# Designing an antibody against small ribosomal subunit protein eS17

The target is small ribosomal subunit protein eS17.

Target sequence: MGRVRPSSIKNLVWELVELYADKFTDDFEKNKKVVDEISEVKSKSVRNKIAGYITHIVQIEKRKSQAAE

Starting antibody Fv, numbered sequentially along each chain: VH: EVQLVQSGGGLVKPGGSLRLSCAASGISIDDNLMSWVRQAPGKGLEWVSVIFSLGVINYADSVKGRFTISRDNSKNTLYLQMNSLRAEDTAVYYCARSDYADGGNRYLAYWGQGTLVTVSS VL: DIQMTQSPSSLSASVGDRVTITCRASQSIGNRLNWYQQKPGKAPKLLIYAASTLDSGVPSRFSGSGSETEFTLTISSLHPDDFATYYCQQSLGARPTTFGQGTKVEIK

All structures and outcomes here are computed rather than measured, so they may not reflect real binding.

## Variant 1

Problem: True or false: heavy-chain F52V with light-chain R32V+G93Y is predicted to outperform the starting design.

Solution: False, it is expected to bind far worse. Heavy-chain F52, in CDR-H2, lies against target E15, E18 and L19, a span that valine is probably too small to cover. The light-chain positions have little or no contact to lose. The model cannot place this variant reliably, and the blame cannot be pinned on any one substitution.

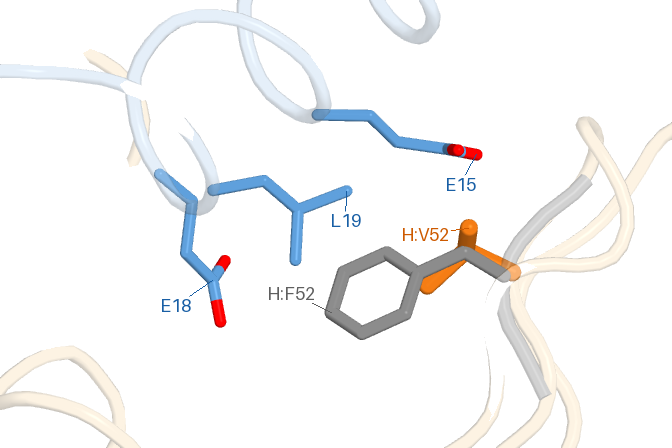
Heavy-chain F52V overlaid on the parent's pose near target E15, E18 and L19, with the old side chain gray, the new one orange and target residues blue. These views use one predicted model apiece and draw its polar contacts as dashes; only those that persist from model to model count as bonds in the text.

## Variant 2

Problem: Assess whether heavy-chain D31Q+Y100Q with light-chain G93Y damages predicted binding.

Solution: It does, severely. Heavy-chain Y100, in CDR-H3, rests on target N11, W14 and E15 and hydrogen bonds to E18. Glutamine can hydrogen bond but lacks the broad ring. That loss is a plausible reason no convincing complex emerges, though light-chain G93Y now appears in both failures and could contribute.

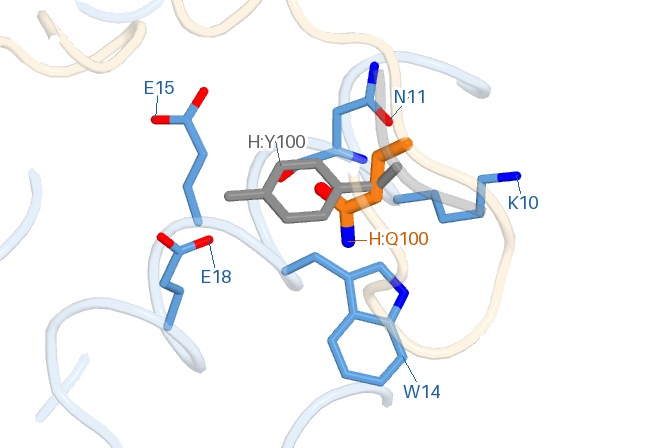
Heavy-chain Y100Q overlaid on the parent's pose near target N11, W14, E15 and E18.

## Variant 3

Problem: Does the heavy-chain F52Y+N58Q+A101K variant hold the modelled target more tightly?

Solution: Seemingly not; its grip stays similar. Heavy-chain Y52 keeps the ring against target E15 and L19 and adds a hydrogen bond to E18, but heavy-chain L54 loses its backbone hydrogen bond to E15. These changes may cancel. Heavy-chain Q58 only grazes target L19, and K101 finds no lasting partner. The starting design remains the parent.

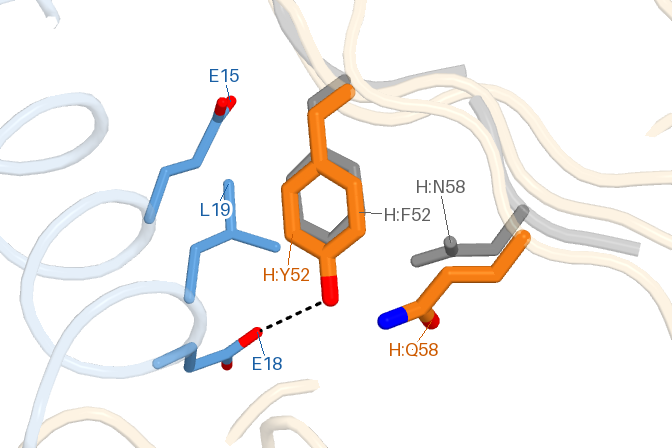
Heavy-chain F52Y+N58Q with target E15, E18 and L19.

## Variant 4

Problem: Is the heavy-chain L33I variant predicted to bind the target worse?

Solution: No, better. This CDR-H1 position sits against target E15 with either side chain, and heavy-chain L54 now packs there too. Isoleucine branches closer to the backbone than leucine and may seat the neighboring loop more snugly, although the contacts change too little to establish why it helps. This variant becomes the parent.

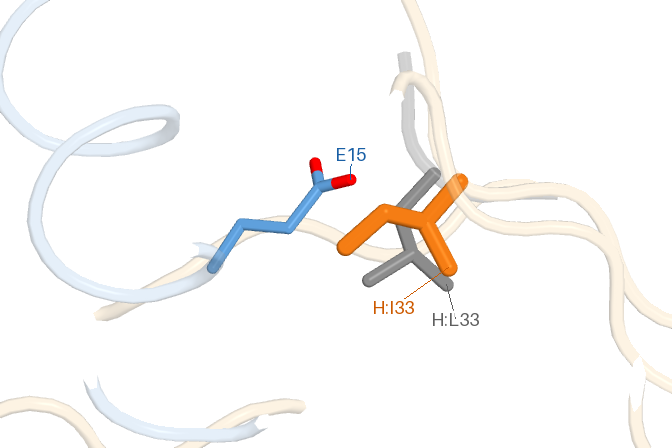
Heavy-chain L33I with target E15.

## Variant 5

Problem: Heavy-chain L54Q+D99T with light-chain R32Y: keep or toss, going by predicted binding?

Solution: Toss; computed binding worsens sharply. Heavy-chain L54, in CDR-H2, nestles among target L12, E15, L16 and S39, and a polar amide is probably a poor partner for those leucines. Heavy-chain D99 only brushes target N11, as light-chain R32 does W14. That makes L54Q the leading suspect, but the variant has no dependable pose to confirm it.

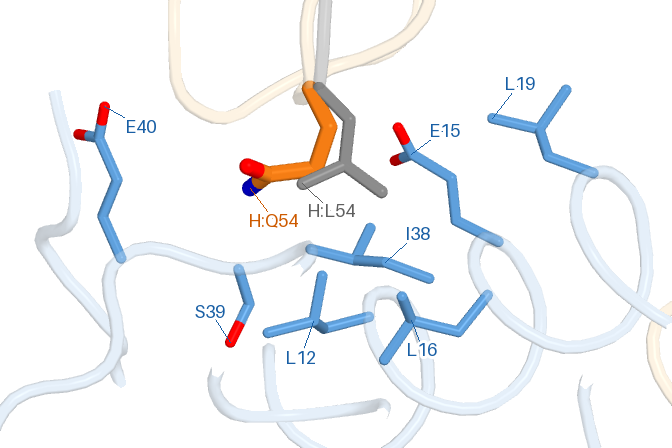
Heavy-chain L54Q overlaid on the parent's pose near target L12, E15, L16 and S39.

## Variant 6

Problem: True or false: heavy-chain Y100S+G103R with light-chain G93E would outperform the parent in modelled binding.

Solution: False, it would fall far short in the model, which finds no reliable placement. Serine cannot fill the space that heavy-chain Y100 occupies along target N11, W14, E15 and E18. The other substitutions put a bulky arginine near target W14 and a negative charge near E18, so each could add to the damage.

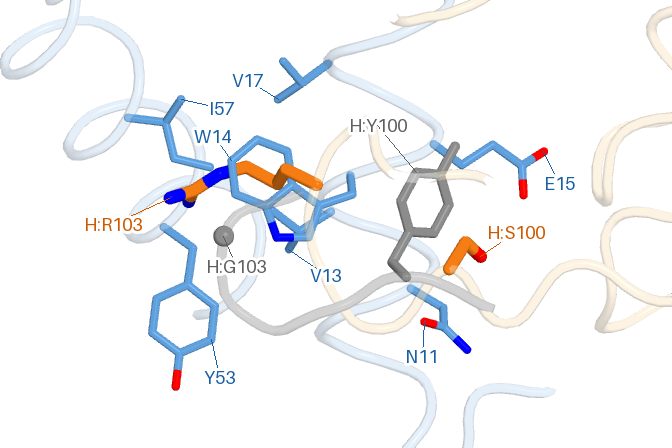
Heavy-chain Y100S+G103R overlaid on the parent's pose near target N11, W14 and E15.

## Variant 7

Problem: Assess whether heavy-chain L54Y harms predicted binding to the target.

Solution: It does; computed binding suffers badly. This substitution alone leaves the model unable to settle on a complex. Leucine fits against target L12 and L16 while its backbone hydrogen bonds to E15. Tyrosine is longer, flatter and polar at its tip, so this patch appears to care about shape as well as hydrophobicity.

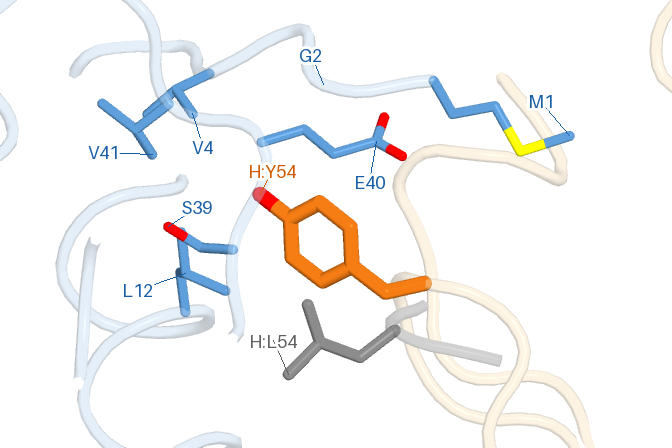
Heavy-chain L54Y overlaid on the parent's pose near target L12, S39, E40 and V41.

## Variant 8

Problem: Is heavy-chain N58Y+G103D with light-chain G93K expected to hold the target more tightly?

Solution: Seemingly yes. Heavy-chain N58, in CDR-H2, has no stable contact, whereas Y58 reaches target L19 and lays its ring against that hydrophobic side chain. Heavy-chain D103 still only skims target W14, and light-chain K93 gives up glycine's faint contact with E18. The new packing is the likeliest explanation, though N58Y is not tested alone. All three substitutions pass into the new parent.

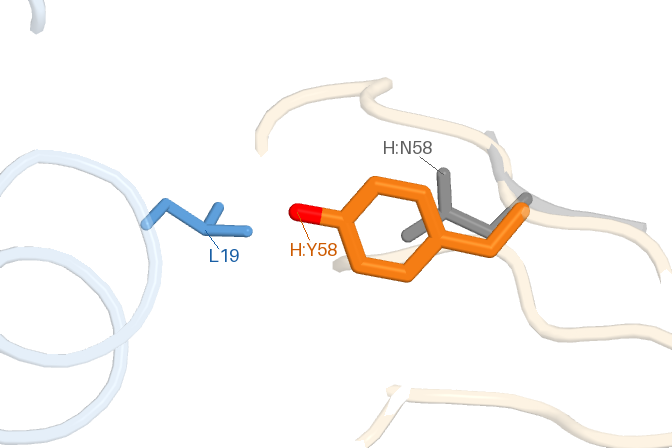
Heavy-chain N58Y with target L19.

## Variant 9

Problem: Is the heavy-chain R106F variant going to bind worse in the model?

Solution: Yes, much worse. Heavy-chain R106, in CDR-H3, forms a salt bridge with target E18, while the uncharged phenylalanine makes no sustained contact. Heavy-chain Y100 also loses its packing on target E15 and its hydrogen bond to E18. Light-chain R95 picks up a salt bridge to E18 without rescuing the design, suggesting that R106 helps position Y100 as well as supplying charge.

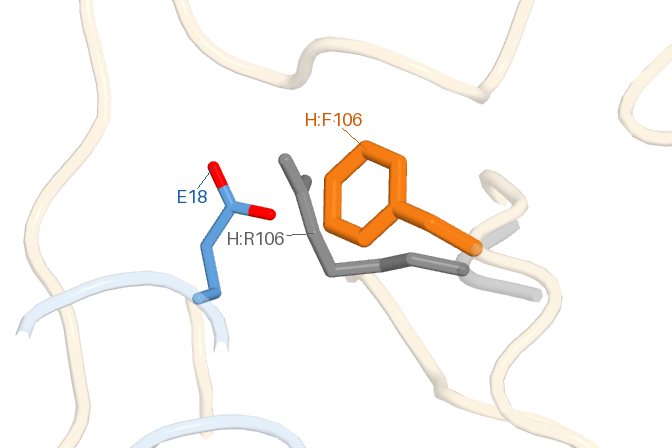
Heavy-chain R106F with target E18.

## Variant 10

Problem: Heavy-chain I33V: keep or toss, as far as computed binding goes?

Solution: Either; predicted binding is about the same. Valine still meets target E15 and shares isoleucine's branching near the backbone. Heavy-chain L54 stops packing on E15 at no clear cost, so that contact is unlikely to explain the earlier gain from L33I by itself. The parent retains I33.

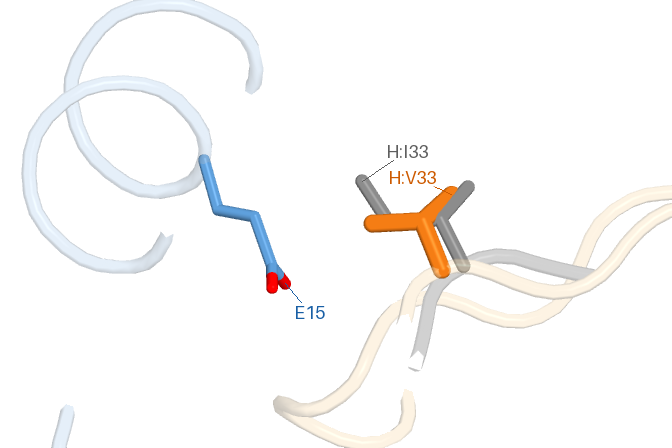
Heavy-chain I33V with target E15.

## Variant 11

Problem: True or false: heavy-chain L54T+V56T with light-chain A94P is predicted to beat the parent.

Solution: False, it is expected to underperform. Heavy-chain T54 preserves the backbone hydrogen bond to target E15 and packs on E15 and L19, but no longer reaches L12 or L16. Heavy-chain T56 stays on target L19, bringing a hydroxyl where valine has a methyl. Light-chain P94, like alanine, hardly meets target E18. Poorer hydrophobic coverage by CDR-H2 is the probable cost.

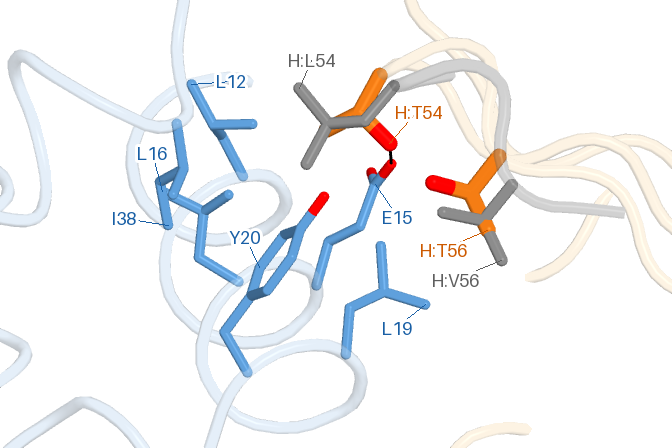
Heavy-chain L54T+V56T with target L12, E15, L16 and L19.

## Variant 12

Problem: Assess whether heavy-chain Y100H weakens modelled binding.

Solution: It does; predicted binding drops steeply. Histidine keeps only the packing on target W14. Gone are tyrosine's contacts with N11 and E15, its hydrogen bond to E18 and its backbone hydrogen bond to K10. An aromatic ring alone seems insufficient, and tyrosine's greater reach and hydroxyl probably both matter.

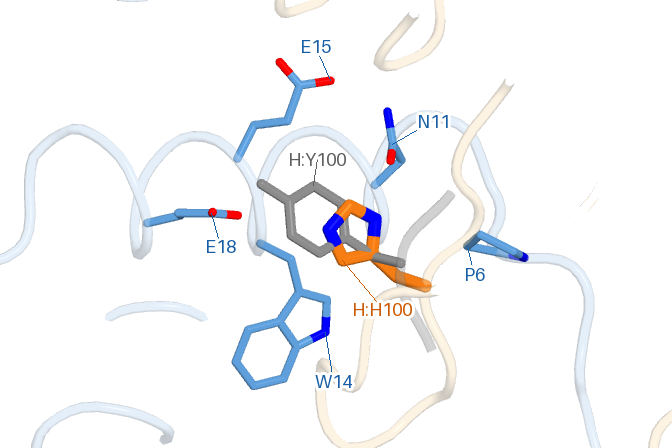
Heavy-chain Y100H with target N11, W14, E15 and E18.

## Variant 13

Problem: Does heavy-chain I29V+D30S with light-chain A94P grip the target more tightly in the prediction?

Solution: Seemingly not; the grip is much the same. Neither heavy-chain position, both in CDR-H1, engages the target before or after. Light-chain position 94, in CDR-L3, remains at the fringe of target E18. With little changing at the interface, the parent stands.

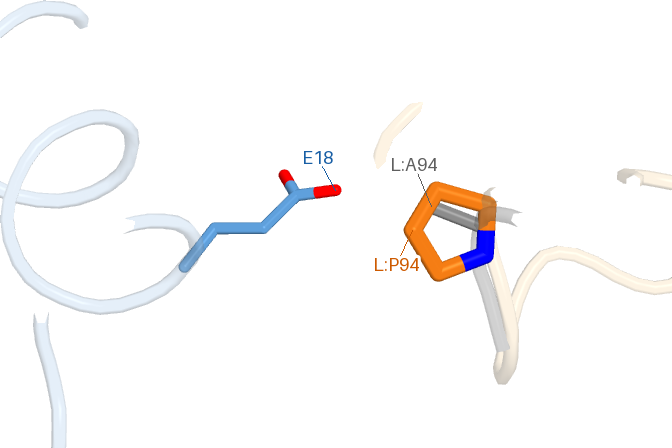
Light-chain A94P with target E18.

## Variant 14

Problem: Is light-chain A94P on its own expected to bind worse?

Solution: No, about equally. Proline restricts the backbone, yet CDR-L3 appears to accommodate it and keeps its glancing contact with target E18. The substitution is not adopted, but its neutrality points to the heavy-chain threonines as the source of the decline in variant 11.

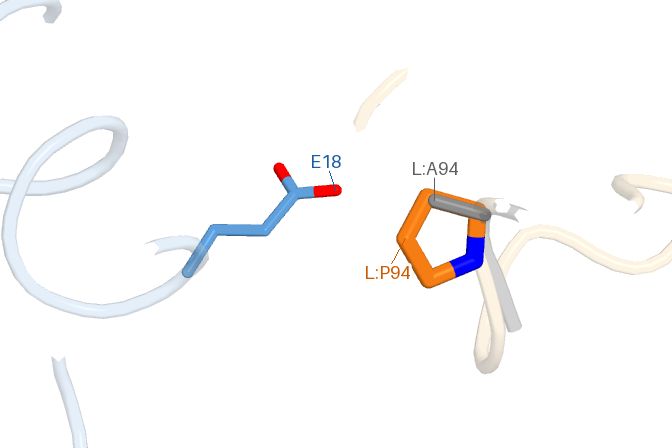
Light-chain A94P with target E18.

## Variant 15

Problem: Heavy-chain Y100K: keep or toss, judging by modelled binding?

Solution: Toss; predicted binding is far weaker, and the model offers no trustworthy pose. A positive charge might seem to suit target E15 and E18. However, flexible lysine lacks the flat surface that tyrosine presents to N11, W14 and E15, and charge apparently cannot make up for that fit.

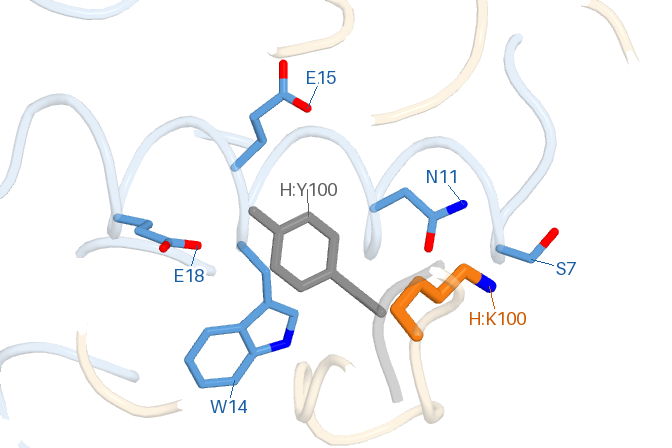
Heavy-chain Y100K with target N11, W14, E15 and E18.

## Variant 16

Problem: True or false: heavy-chain L54E+Y100G+D103N would bind better than the parent in the model.

Solution: False, computed binding is far worse, with no credible complex. Heavy-chain L54E brings a negative charge toward target L12, L16 and the like-charged E15, while Y100G removes the ring beside W14. Either could be enough, given the single substitutions at these positions. Any effect of D103N, at the edge of the interface, is hidden.

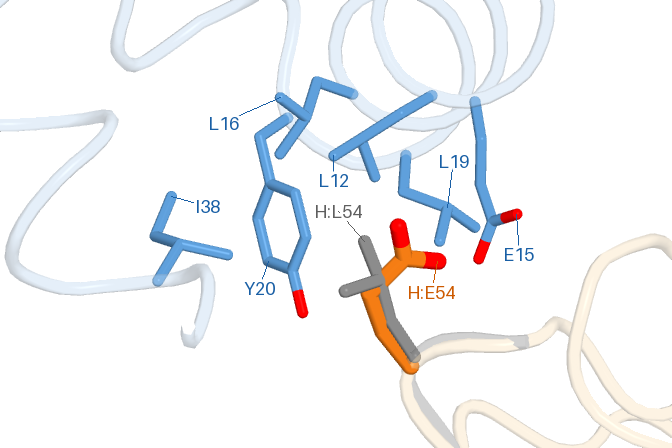
Heavy-chain L54E overlaid on the parent's pose near target L12, E15 and L16.

## Variant 17

Problem: Assess whether heavy-chain S28T with light-chain T53S+A94P damages computed binding.

Solution: It doesn't; predicted binding is stable. The serine and threonine exchanges are conservative and lie in CDR-H1 and CDR-L2, at positions that do not hold the target. Light-chain P94 again only brushes target E18. The parent is unchanged.

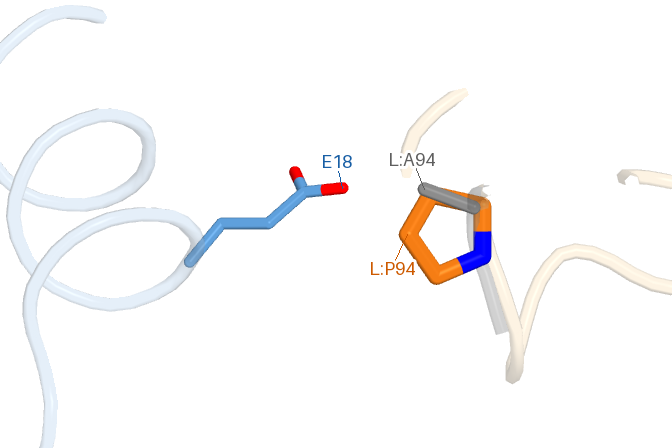
Light-chain A94P with target E18.

## Variant 18

Problem: Is the heavy-chain F52H+S53Y+L54Q variant predicted to hold the target more tightly?

Solution: Seemingly not; its modelled grip loosens drastically, leaving the pose uncertain. In the parent, heavy-chain S53 hydrogen bonds to target E15 through both side chain and backbone, and a bulky tyrosine probably cannot reproduce that geometry. F52H and L54Q also make the hydrophobic residues on either side more polar. Their separate effects cannot be untangled, and none is kept.

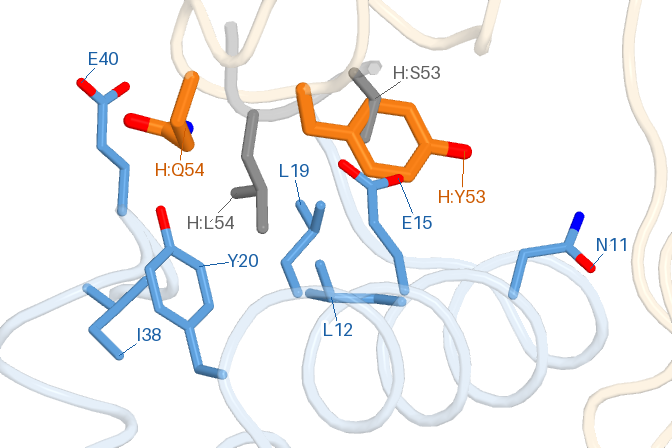
Heavy-chain S53Y+L54Q overlaid on the parent's pose near target L12, E15 and L19.

## The resulting design

The best design is variant 8, which carries heavy-chain L33I+N58Y+G103D and light-chain G93K. It is predicted to bind better than the starting antibody, with moderate confidence in the interface.

Final sequence: VH: EVQLVQSGGGLVKPGGSLRLSCAASGISIDDNIMSWVRQAPGKGLEWVSVIFSLGVIYYADSVKGRFTISRDNSKNTLYLQMNSLRAEDTAVYYCARSDYADDGNRYLAYWGQGTLVTVSS VL: DIQMTQSPSSLSASVGDRVTITCRASQSIGNRLNWYQQKPGKAPKLLIYAASTLDSGVPSRFSGSGSETEFTLTISSLHPDDFATYYCQQSLKARPTTFGQGTKVEIK

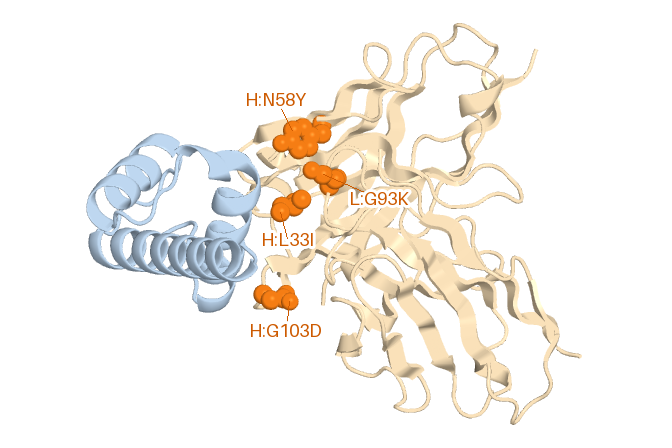
The whole final complex, with the target pale blue, the antibody pale orange and side chains that differ from the start shown as orange spheres.

## What this target wants from a binder

The predictions favor a heavy chain that covers the target's helical stretch from K10 to L19, pairing hydrophobic packing with polar partners for its charged residues.

In CDR-H2, they favor leucine at heavy-chain 54 against target L12 and L16, an aromatic ring at 52, and a small hydrogen-bonding serine at 53 for target E15. Heavy-chain V56 and Y58 cover target L19, though the benefit of Y58 is inferred from a combined variant. In CDR-H1, isoleucine or valine suits position 33.

In CDR-H3, the predictions favor tyrosine at heavy-chain 100, lying along target N11, W14 and E15, and arginine at 106 to pair with E18. Heavy-chain D102 forms a salt bridge with target K10, but its importance is untested.

The changes to avoid are replacing heavy-chain Y100, putting polar or oversized side chains at 54, and swapping R106 for an uncharged ring. The modest substitutions tried at heavy-chain 28 to 30 and light-chain 53 and 94 leave predicted binding about where it was.